The target was AGAP012900-PA, a protein from a bilaterian animal, and the chain used here may be a single domain of it. The binding site spanned several strands, along with neighboring loops and helical segments.

Target sequence: MEDEYGGYFGQDGYCHVQNMTLYAPITGWVNVTSGDPDAFKLALFKHGPLSIAIDAGHKSFSFYSNGVYYEPECKNKLDELDHAVLAVGYGQLNGEDYWLIKNSWSNYWGNDGYALMAVKDNNCGLTTDATYVLM

Starting nanobody (VHH): QVQLVESGGGVVQPGRSLRLSCAASGFTYEPFWMGWYRQAPGKQRELVASITDVVDVTNYADSVKGRFTISRDNSKNTMYLQMNSLKPEDTAVYYCAKYAFDRSPGYDAYWGQGTQVTVSS

None of these binders was made or assayed; all structures and outcomes were computed. Numbering is sequential along each chain.

In the starting model, binder Phe32 and Trp33 in CDR1 and Tyr99 and Tyr107 in CDR3 covered a hydrophobic patch formed by target Pro49, Leu86 and Val88. CDR2 gathered around target Tyr114. Each mutant was built from, and ranked against, the template, meaning the best design up to that point.

## Mutant 1: T52M

The T52M swap seemed to hurt predicted binding. Binder Thr52 in CDR2 had rested against target Tyr114, and the mutant could not be placed reliably. The longer methionine may have lacked room.

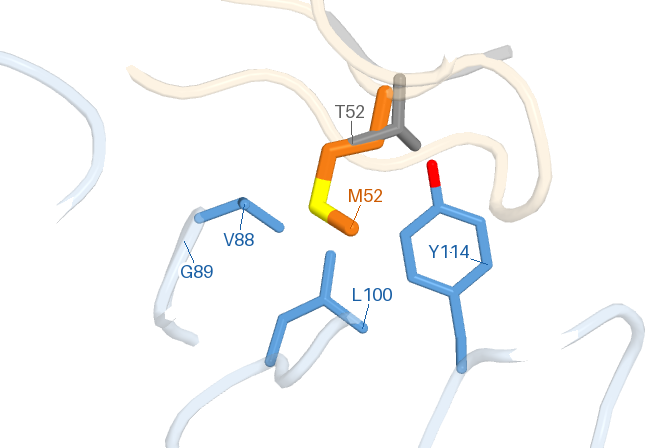
T52M is overlaid on the template's pose, with the old side chain gray, the new one orange, and target Val88, Leu100 and Tyr114 blue. Throughout, dashed lines are the polar contacts of just the one model drawn; the text goes by what most predictions agree on, which may be fewer bonds.

## Mutant 2: F32E/V57L

With F32E/V57L included, the binder was expected to underperform the template. Binder Phe32 had touched target Leu86 and Lys102, while binder Val57 met target Leu100. No dependable binding mode emerged. A charge on the hydrophobic patch was a plausible cause, but the two swaps were not separated here.

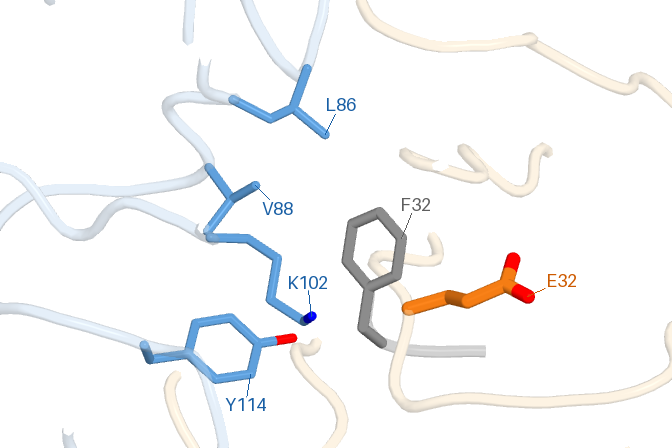
F32E is shown with target Leu86, Val88, Lys102 and Tyr114.

## Mutant 3: F101L

F101L rendered the modelled binder neither appreciably stronger nor weaker. Binder Phe101 in CDR3 had lain against target Lys102 and Ser104; leucine kept only the serine contact, in a shifted pose. The ring appeared dispensable, but the swap was not adopted.

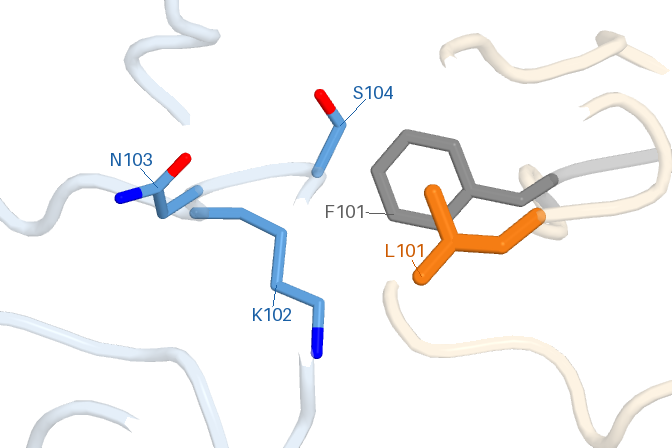
F101L is shown beside target Lys102, Asn103 and Ser104.

## Mutant 4: D108I

Adding D108I was predicted to weaken binding. Binder Asp108 in CDR3 had no consistent partner on the target, and the mutant's placement was uncertain. The contacts did not explain the loss.

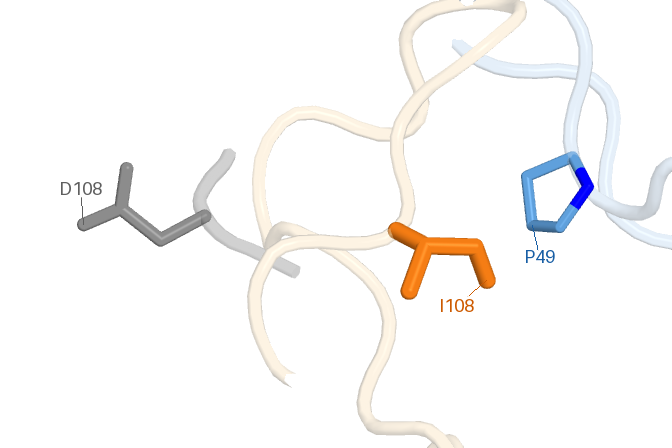
D108I is overlaid on the template's pose near target Pro49.

## Mutant 5: T52S/N59D

Against the template, T52S/N59D was predicted to give a poorer binder. Serine removed a methyl group from binder Thr52, next to target Tyr114. Aspartate put a charge where binder Asn59 had grazed target Val88, Gly89 and Tyr90. Either swap could have contributed to the lack of a reliable pose.

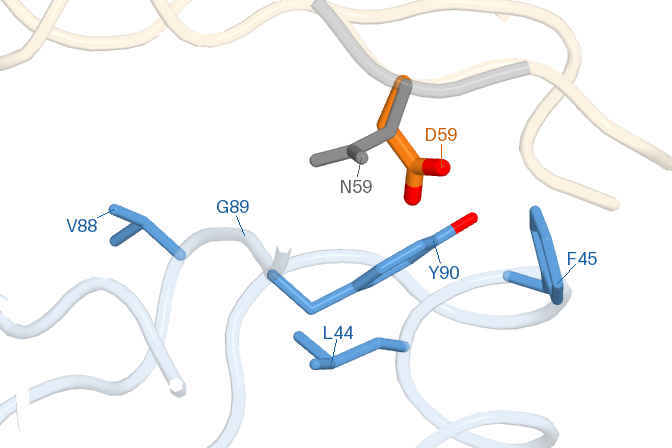
N59D is overlaid on the template's pose near target Phe45, Val88, Gly89 and Tyr90.

## Mutant 6: T52I

The T52I swap appeared to hurt in the model. Isoleucine kept threonine's branching but replaced its hydroxyl with more hydrocarbon beside target Tyr114, and no convincing complex formed. Together with the methionine and serine mutants, this suggested that threonine's particular size and polarity suited the position.

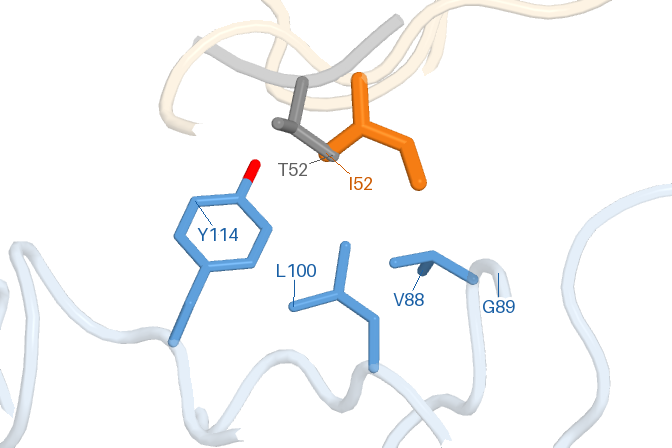
T52I is shown with target Val88, Gly89, Leu100 and Tyr114.

## Mutant 7: P105G/D108I

As long as it carried P105G/D108I, the binder was expected to outbind the template. Neither original CDR3 residue had held a steady contact. In a shifted pose, binder Gly105 brushed target Ser104, and binder Ile108 leaned on target Tyr23. Binder Tyr107 gained contact with target Val85 and a hydrogen bond to the backbone of target Lys102, while binder Val54 reached target Tyr114.

Because D108I alone had ranked worse, glycine's flexibility may have let the loop bring isoleucine to the aromatic ring, although P105G was never tried by itself. This mutant became the template.

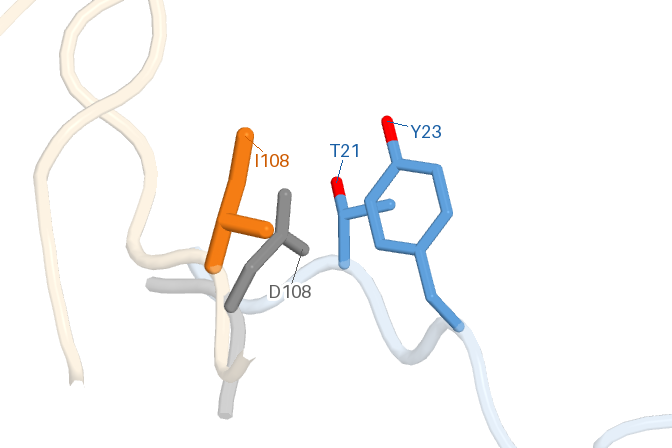
D108I is shown with target Thr21 and Tyr23.

## Mutant 8: N59I

N59I rendered the binder far less potent in predicted binding. Binder Asn59 had by now settled against target Phe45; isoleucine kept that contact and added target Gly89. Target Gly48 exchanged binder Trp33 for binder Tyr37 as a neighbor, and binder Thr52 regained target Tyr114. These modest changes did not account for so large a drop.

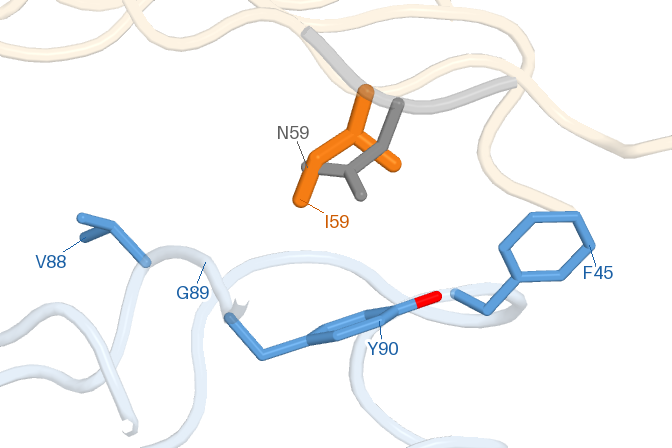
N59I is shown with target Phe45, Val88, Gly89 and Tyr90.

## Mutant 9: A109F

Adding A109F was predicted to tighten binding. Binder Ala109 in CDR3 had only skimmed target Thr21 and Tyr23, whereas phenylalanine reached target Met135, whose sulfur-containing side chain is a natural partner for an aromatic ring. As the pose shifted, binder Tyr107 gained a hydrogen bond to the backbone of target Ser104, and binder Trp33 lost target Gly48. The gains presumably outweighed that loss, and the swap joined the template.

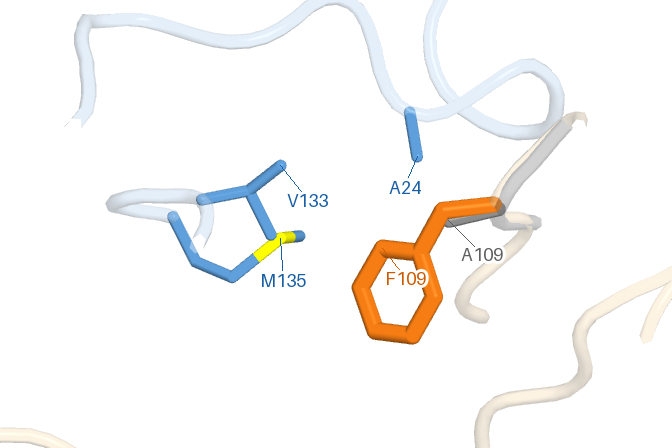
A109F is shown with target Ala24, Val133 and Met135, with the old binder overlaid on the new pose.

## Mutant 10: F101L

Against this template, F101L was predicted to give a better binder. Binder Phe101 had touched target Lys102, Asn103 and Ser104; leucine gave up the asparagine, and the pose moved. Binder Tyr99 and Tyr107 both reached target Met20, and the latter formed a backbone hydrogen bond with target Asn19.

The same swap had been about neutral in the starting design, so the smaller side chain probably helped by letting the remodelled CDR3 settle. It was carried forward.

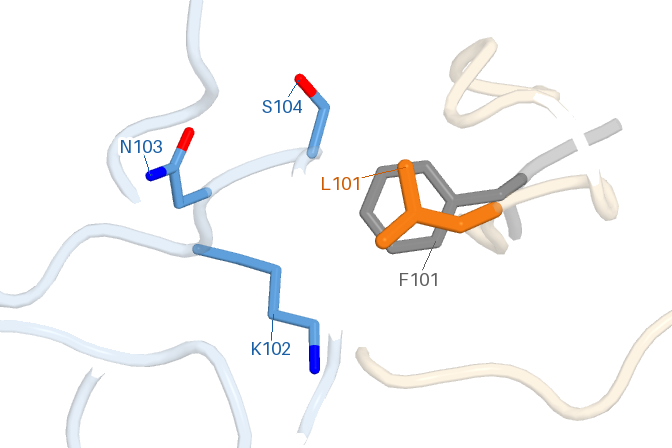
F101L is shown with target Lys102, Asn103 and Ser104.

## Mutant 11: N59V/Y107D

The N59V/Y107D change seemed to hurt predicted binding badly. Binder Asn59 no longer had a steady contact, but binder Tyr107 had nestled among target Met20, Val85, Leu86 and Ser104. The mutant had no trustworthy pose. A short, charged aspartate probably suited that largely nonpolar spot poorly, though N59V may have shared the blame.

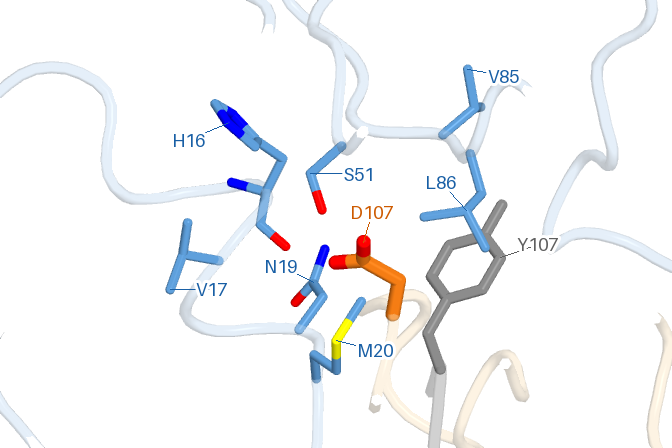
Y107D is overlaid on the template's pose near target Asn19, Met20, Val85 and Leu86.

## Mutant 12: V54A/I108Y

With V54A/I108Y included, the binder was expected to fall far short of the template. Binder Val54 had touched target Asp112 and Tyr114, and binder Ile108 had touched target Thr21 and Tyr23. The mutant could not be positioned with confidence. Lost packing from alanine, crowding from tyrosine, or both may have been responsible.

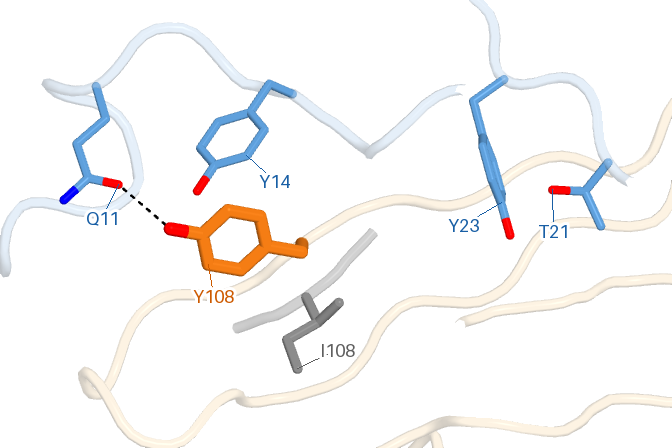
I108Y is shown with target Gln11, Tyr14, Thr21 and Tyr23.

## Mutant 13: I108F/F109I

I108F/F109I rendered the modelled binder much weaker. Binder Phe108 lost isoleucine's hold on target Thr21 and Tyr23. Binder Phe109 had contacted target Met20, Leu22 and Met135 and paired its backbone with target Thr21 and Tyr23; its replacement merely grazed target Val133. Binder Tyr37 and Arg45 also lost interactions with target Met135. Composition was unchanged, so the placement of each shape apparently mattered more than overall hydrophobicity.

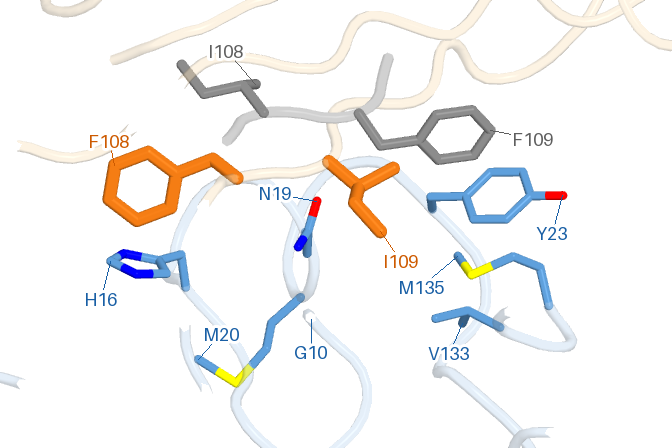
I108F and F109I are shown with target Met20, Tyr23, Val133 and Met135.

## Mutant 14: F32E

Adding F32E was predicted to make binding far weaker. Binder Phe32 had covered target Leu86, Val88 and Lys102, and glutamate left no credible pose. This time the swap stood alone, suggesting that any attraction to the lysine could not repay the loss of a ring from the nonpolar patch.

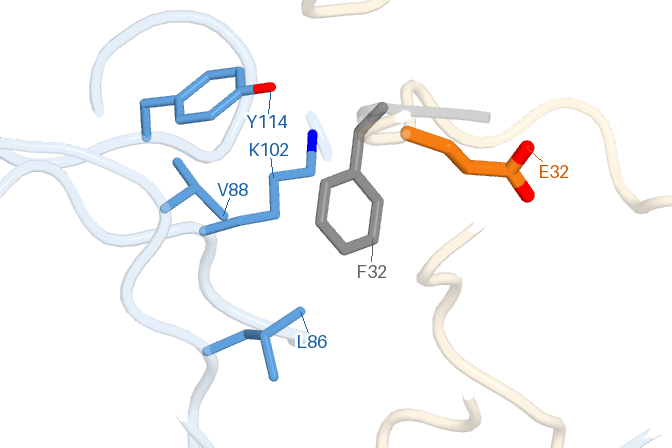
F32E is overlaid on the template's pose near target Leu86, Val88, Lys102 and Tyr114.

## Mutant 15: Y107S

Against the template, Y107S was predicted to leave a much poorer binder. In a shifted pose, serine touched only target Phe9, in place of tyrosine's network of packing and hydrogen bonds. Binder Tyr99 lost target Met20, binder Ile108 lost target Tyr23, and binder Phe109 lost its backbone bond to target Thr21. The tyrosine seemed to have anchored much of CDR3.

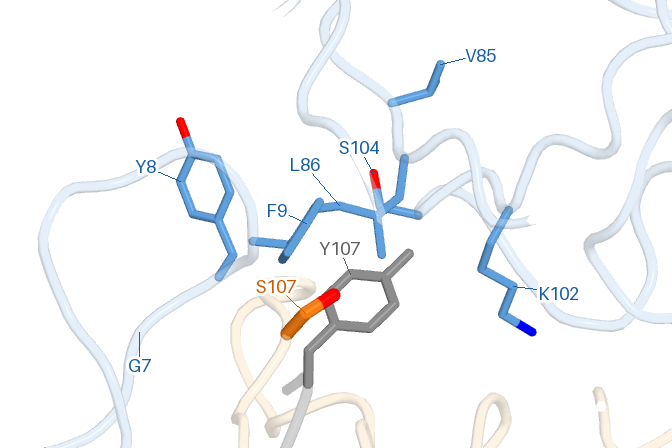
Y107S is shown with target Phe9, Val85, Leu86, Lys102 and Ser104.

## What the predictions favored

Mutant 10 was the best design overall. It carried F101L/P105G/D108I/A109F, had a confidently modelled interface, and was predicted to bind far better than the start.

Final sequence: QVQLVESGGGVVQPGRSLRLSCAASGFTYEPFWMGWYRQAPGKQRELVASITDVVDVTNYADSVKGRFTISRDNSKNTMYLQMNSLKPEDTAVYYCAKYALDRSGGYIFYWGQGTQVTVSS

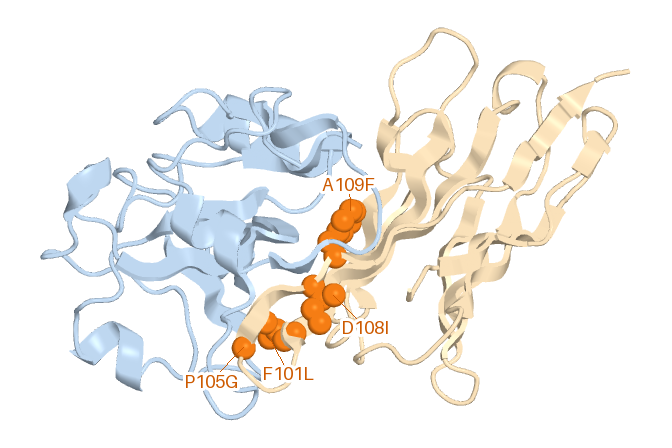
The final complex is shown with the target pale blue, the binder pale orange, and side chains that differ from the start as orange spheres.

The predictions favored aromatic anchors at three binder positions: Phe32 on target Leu86 and Val88, Tyr107 among target Met20, Val85 and Leu86, and Phe109 against target Met20, Leu22 and Met135. The last two also hydrogen-bonded to the target backbone between Asn19 and Tyr23. Around them, the preferred CDR3 combined flexible Gly105 with branched, nonpolar Ile108, and took aliphatic Leu101 once the other swaps were present. Binder Trp33, Asp53, Tyr99 and framework residues such as Tyr37 and Trp111 added contacts but were never varied.

The predictions disfavored an acid at binder position 32, a small polar residue at 107, larger hydrophobic residues at 52, isoleucine at 59, and exchanging the residues at 108 and 109. Added hydrophobic surface appeared to help only where its shape fitted and the surrounding loop could present it.